Q: What chemical problem does this site on the NEAT domain-containing protein from Pedobacter pose for a binder?

A: Its strands expose leucines among lysines and a glutamate, with polar loops alongside. A binder has to cover the greasy side chains while leaving nearby charges with water or a partner.

Q: Here is the target: MQKHIIYILIITFLSACSYGTYEMNKGPLNIATKASYNVTYKVLASSSATVTFTDESGNQKTLENISGEWEKSINIKSGQKVQFTVDSKDKQLASVLVDQKPISTIDKTNKTAHYSLSFVLP

And the starting binder, a nanobody: QWQLVESGGGLVQAGGSLRLSCTASGFPVNRYSMGWYRQTAGNEREWVAFIVPDGDTMYADSVKGRFTISRDNAKNTVYLQMNSLKPEDTAVYYCATALPELLETLSWGQGTPVTVSS

In silico complex, binder last:
Amino acid sequence: MQKHIIYILIITFLSACSYGTYEMNKGPLNIATKASYNVTYKVLASSSATVTFTDESGNQKTLENISGEWEKSINIKSGQKVQFTVDSKDKQLASVLVDQKPISTIDKTNKTAHYSLSFVLP
Amino acid sequence: QWQLVESGGGLVQAGGSLRLSCTASGFPVNRYSMGWYRQTAGNEREWVAFIVPDGDTMYADSVKGRFTISRDNAKNTVYLQMNSLKPEDTAVYYCATALPELLETLSWGQGTPVTVSS
Repeated sequence: MQKHIIYILIITFLSACSYGTYEMNKGPLNIATKASYNVTYKVLASSSATVTFTDESGNQKTLENISGEWEKSINIKSGQKVQFTVDSKDKQLASVLVDQKPISTIDKTNKTAHYSLSFVLP
Repeated sequence: QWQLVESGGGLVQAGGSLRLSCTASGFPVNRYSMGWYRQTAGNEREWVAFIVPDGDTMYADSVKGRFTISRDNAKNTVYLQMNSLKPEDTAVYYCATALPELLETLSWGQGTPVTVSS
């Protein structure tokens, strides 16, 4: 049990992590096709972070000076590309859920972090 | 069932120190993210500190340099050492367990009140 959990975490971490950087383009998600999906963006930042996300209209929105917990849950239509980016100069954690199921989570603890995740809602 | 029991809260003068403890049962504290939150009357709970499974720590800006989170796996206990306390630190402090991959709180303790008088 422990070894399987460790392998999964190591593989995910190694495939995406480079000196405080995580980038992942997942393409169309392998989930049931629906008219719209609930997308939840989550951030935990030790200090100031810049968060860029796809809003309910498909536009990119940027918020600066995010610290502590930040969360936004919105509905996004089928066919839309979702792009989520978190940049901070200190430790941060980021996660995206679609219909309450996690797509990606990174546990990073470094002085500078860049997190970028994109995917397409089928 | 999973339980979290906080202790160590109380009344302290500004500039003083307290150490909060959170003893877990039903799961090992080093397998999940463990954290401290605090809540003042009429406000939402605010994140204070996290320790993640690999041992790294994170702190809110308001407590950096004053608070230290730590973990004792043998006692299955997480600590919050609070130094240089200010009246603004007055709150009920809650221990919490979260999944690191979801940033989702799974369980809360019942809280331990801390009052910092000026």

With each chain numbered sequentially, not by an antibody scheme, how do they meet?

A: The binder's CDR2 and CDR3 loops lie against the strands bearing target K42, L44 and L93, while its framework residues Y37 and W47 reach target E69. These structures and all effects on binding are model predictions, with no assay behind them.

Q: The first step is M58I, in CDR2. What happens?

A: Predicted affinity falls sharply. Binder M58 nestles against target L44, K91, Q92 and L93, whereas the isoleucine variant cannot be placed reliably. Both residues are hydrophobic, so shape may matter: methionine is long and flexible, and isoleucine branches next to the backbone.

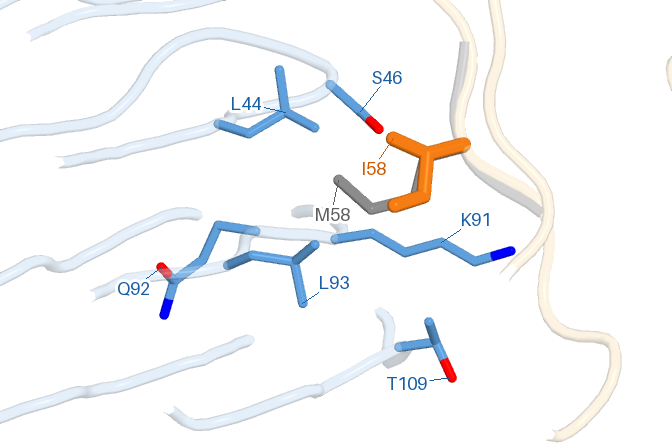
M58I near target L44, K91, Q92 and L93, with the old side chain gray, the new one orange and target residues blue. The close-ups each come from a single predicted structure, whose polar contacts are dashed; some don't hold up in repeat predictions, and the text doesn't count them.

Q: What about L103G, in CDR3?

A: It is predicted to impair binding. Binder L103 makes a backbone hydrogen bond to target K42 and rests against K42, V43, L93 and A94. With glycine, the binding geometry is uncertain. Removing the side chain probably uncovers that patch and loosens the loop.

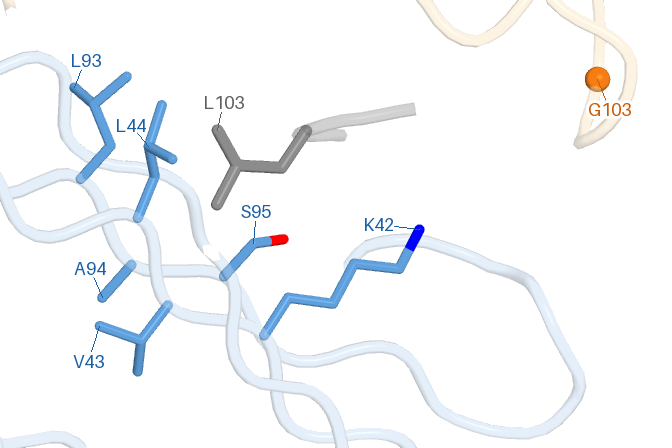
L103G beside target K42, V43, L93 and A94.

Q: And M58V?

A: The modelled interaction gets much weaker, so the start remains the running best. No dependable arrangement emerges to replace methionine's contacts around target L44 and L93. Valine branches early, like isoleucine, which again suggests a need for reach and flexibility.

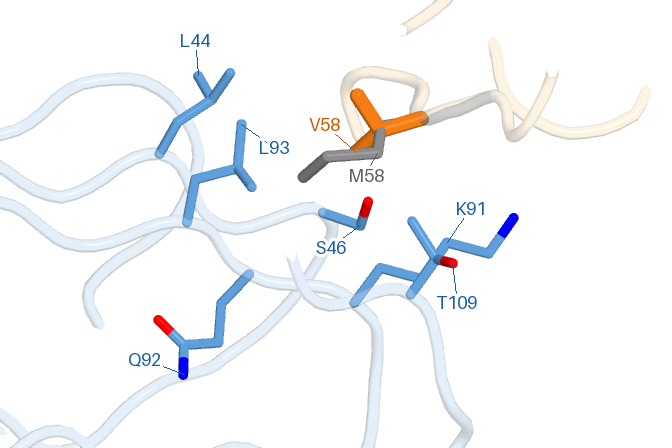
M58V with target L44, K91, Q92 and L93.

Q: What does L102K do in CDR3?

A: Predicted affinity rises, making this the running best. The leucine touches only target P102. Lysine keeps that contact, adds target L97, and hydrogen-bonds to the backbone of target Q100, while its own backbone bonds to target K42. Its hydrocarbon stem and polar tip seem to suit this mixed surface.

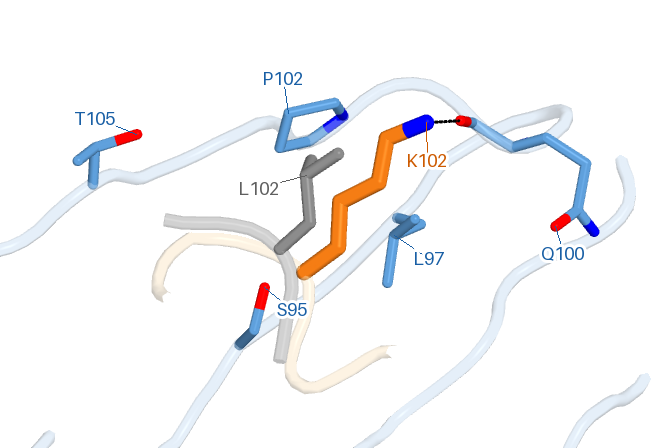
L102K near target L97, Q100 and P102.

Q: How does F50D, in CDR2, fare?

A: It is predicted to be strongly deleterious and is dropped. Binder F50 covers target L44 and L93, and the aspartate variant has no trustworthy placement. Burying a carboxylate against leucines would strip away its water without offering a partner.

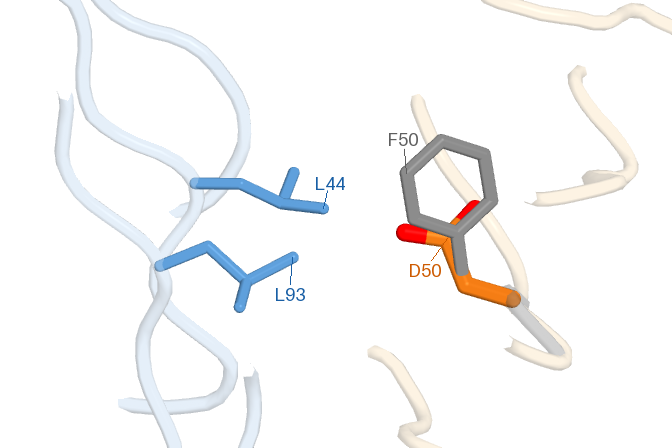
F50D beside target L44 and L93.

Q: And D56N, in the same loop?

A: Predicted affinity decreases steeply. Binder D56 only grazes target N110, and how the variant sits is unclear, so the contacts do not explain the loss. Asparagine is similar in size but neutral, suggesting that negative charge matters near this lysine-rich part of the target.

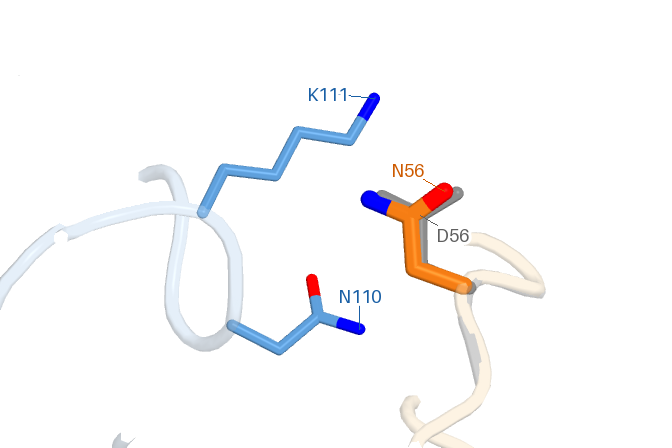
D56N with target N110 and K111.

Q: What comes of S33L, in CDR1?

A: It is predicted to improve binding and joins L102K in the running best. Serine has no consistent contact, whereas leucine reaches target L93, plausibly extending the hydrophobic cover. Elsewhere, binder D56 gains a salt bridge with target K91, which may also contribute.

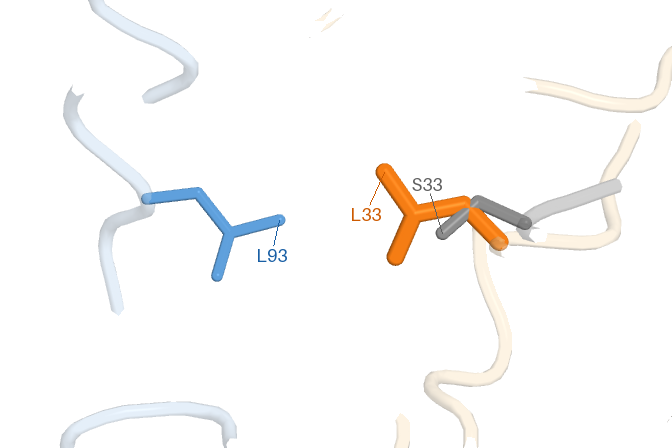
S33L beside target L93.

Q: What is the effect of K102D?

A: The modelled interaction gets far weaker, so lysine stays. It contacts target L97 and P102 and bonds to the Q100 backbone, while aspartate yields no reliable complex. A short, negative side chain probably cannot span that surface, and it cannot donate a hydrogen bond to a backbone carbonyl.

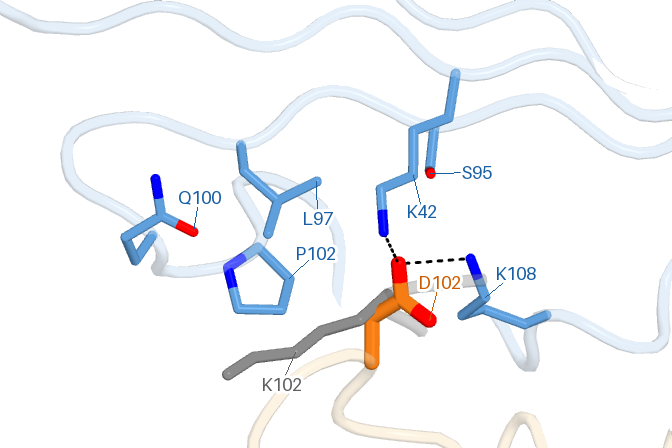
K102D among target K42, L97, Q100 and P102.

Q: How about E104W, further along CDR3?

A: Predicted affinity falls. Binder E104 just brushes target K42, while tryptophan lies against target K42, V43 and L44. However, binder E101 loses its backbone bond to target S95, and binder K102 loses its contacts with target Q100 and P102. The large ring appears to gain surface at its neighbours' expense.

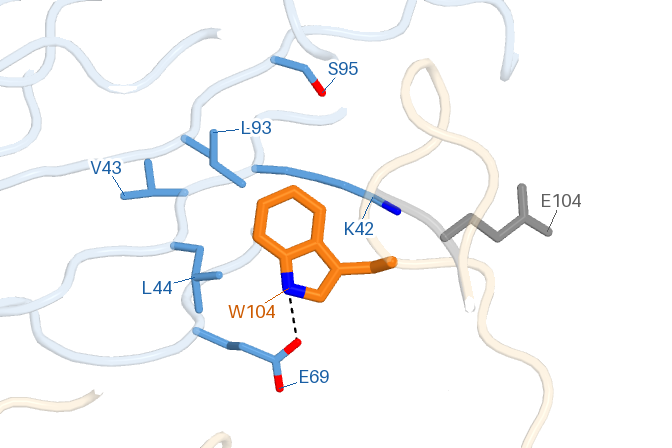
E104W near target K42, V43 and L44.

Q: What follows from L103K?

A: It is predicted to impair binding severely. In the running best, the leucine sits against target K42, V43, L93, A94 and S95; with lysine, no convincing fit is found. Unlike the adjacent position, this one probably leaves a charged tip too enclosed.

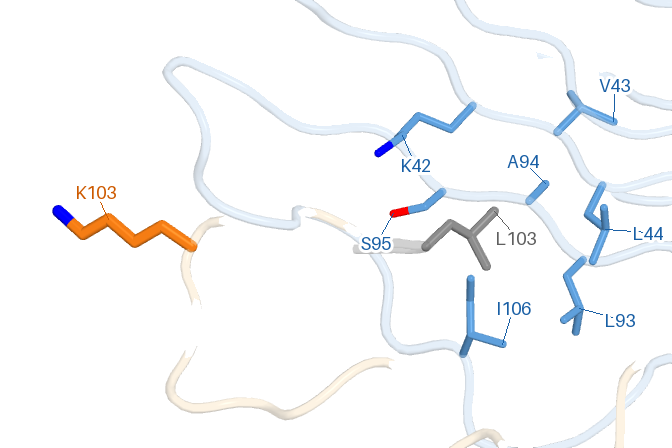
L103K among target K42, V43, L93, A94 and S95.

Q: And E104H?

A: Predicted affinity decreases greatly. Glutamate's glancing contact with target K42 hardly accounts for that, and the histidine variant's placement is too uncertain to interpret. Losing a longer-range attraction to the lysine is one possibility.

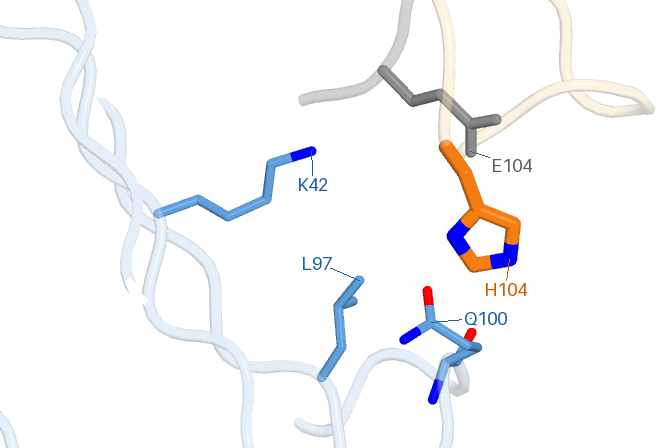
E104H with target K42, L97 and Q100.

Q: Back in CDR2, what does T57L do?

A: It is predicted to be neutral, and threonine is retained. Both residues hydrogen-bond to target K91 through their backbone, which may be why the side chain makes little difference.

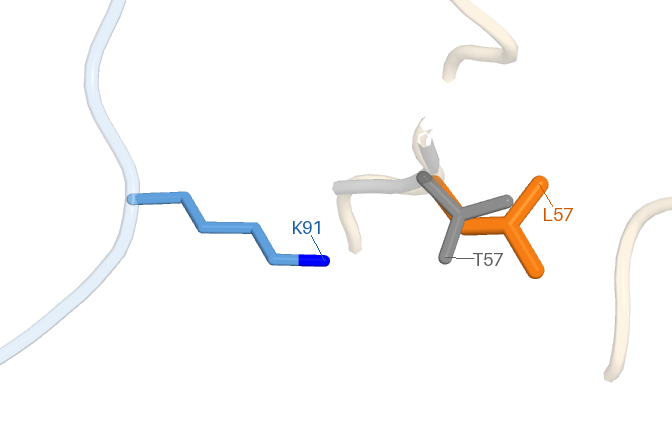
T57L beside target K91.

Q: What happens in the step with L99D, in CDR3?

A: The modelled interaction gets stronger, and the edit enters the running best. Neither residue touches the target consistently, and binder L103 even loses contact with target V43, so the contacts offer no explanation. The added negative charge might complement the target's lysines or alter the loop's shape.

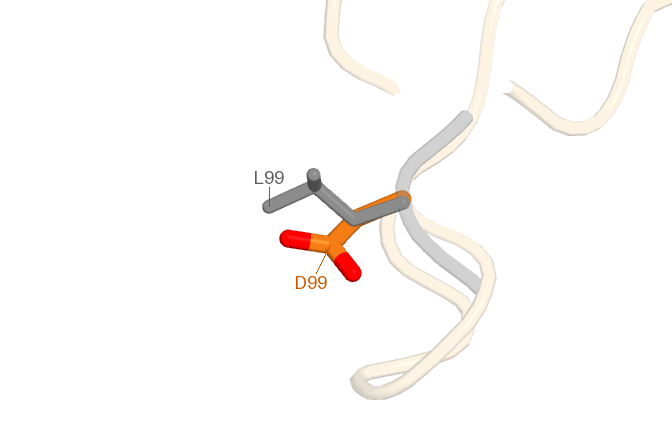
L99D, with no target residue close enough to be drawn.

Q: How does E104Y compare with that design?

A: It is predicted to be deleterious. Tyrosine, like glutamate, only skims target K42, and binder K102 loses its backbone bond to that residue. All three replacements for binder E104 remove a negative charge and add a ring, so either change could be responsible.

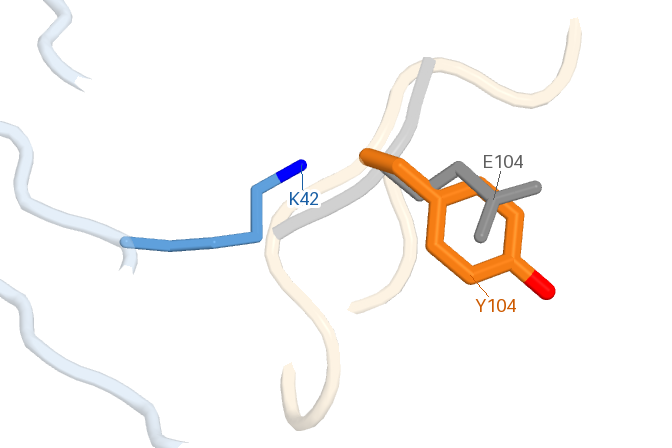
E104Y beside target K42.

Q: What about R31T, in CDR1?

A: Predicted affinity is essentially unchanged, so arginine stays. Neither side chain makes a lasting contact with the target, consistent with a position outside the interface.

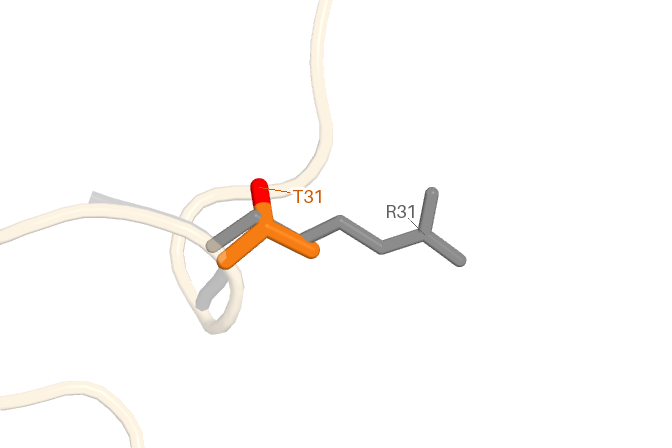
R31T, with no target residue near enough to show.

Q: And L103W?

A: Predicted affinity falls a long way. Tryptophan keeps the backbone bond to target K42 and the contacts with K42, L93 and A94, adding target V43 and L44 but losing S95. Those changes alone do not explain so large an effect, though the ring may be too bulky to sit comfortably.

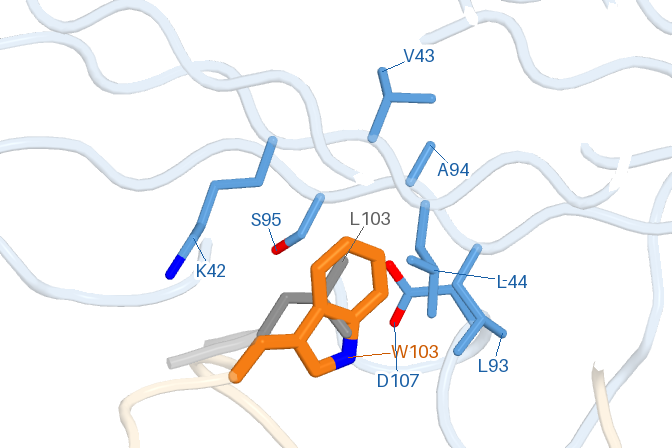
L103W among target K42, V43, L44, L93, A94 and S95.

Q: What does F50Y give?

A: The modelled interaction is about as strong as before, and the edit is not carried forward. In the running best, binder F50 leans on target L44, and tyrosine does likewise. The shared ring seems sufficient, with the hydroxyl tolerated.

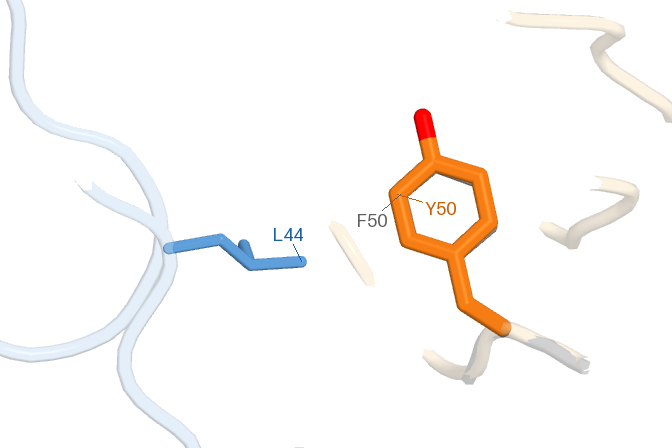
F50Y beside target L44.

Q: Which design is best overall?

A: The one carrying S33L, L99D and L102K. Its predicted affinity is far above the start's, and its interface is modelled with confidence. Its sequence is: QWQLVESGGGLVQAGGSLRLSCTASGFPVNRYLMGWYRQTAGNEREWVAFIVPDGDTMYADSVKGRFTISRDNAKNTVYLQMNSLKPEDTAVYYCATADPEKLETLSWGQGTPVTVSS

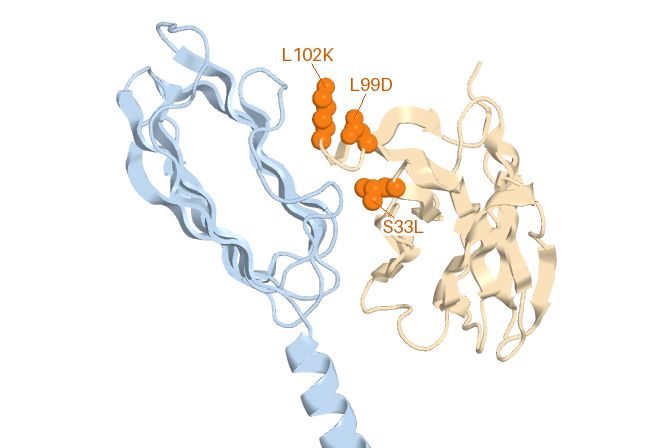
The final complex, with the target pale blue, the binder pale orange and side chains that differ from the start as orange spheres.

Q: What does this target want from a binder?

A: The predictions favor well-fitted hydrophobic cover over target L44 and L93. On the binder, that means flexible methionine at 58, an aromatic ring at 50, and leucines at 33 and 103. Binder W47 adds to this cover, while binder Y37, D61 and K64 make polar contacts with target E69, S47 and D90 respectively, though no edit tests these framework residues.

Around that patch, the predictions favor lysine at binder position 102, reaching the backbone of target Q100, and acidic residues at binder positions 56, 99 and 104. Of those three, only D56 forms salt bridges in the final model, with target K91 and K111, so the reason for the other two is less certain. Binder positions 31 and 57 tolerate the edits tried.

The predictions argue against early branching at 58, charge at 50 or 103, aspartate at 102, asparagine at 56 and rings at 104. At 103, both glycine and tryptophan are predicted to impair binding, suggesting that a side chain of matching size counts for more than touching extra target residues.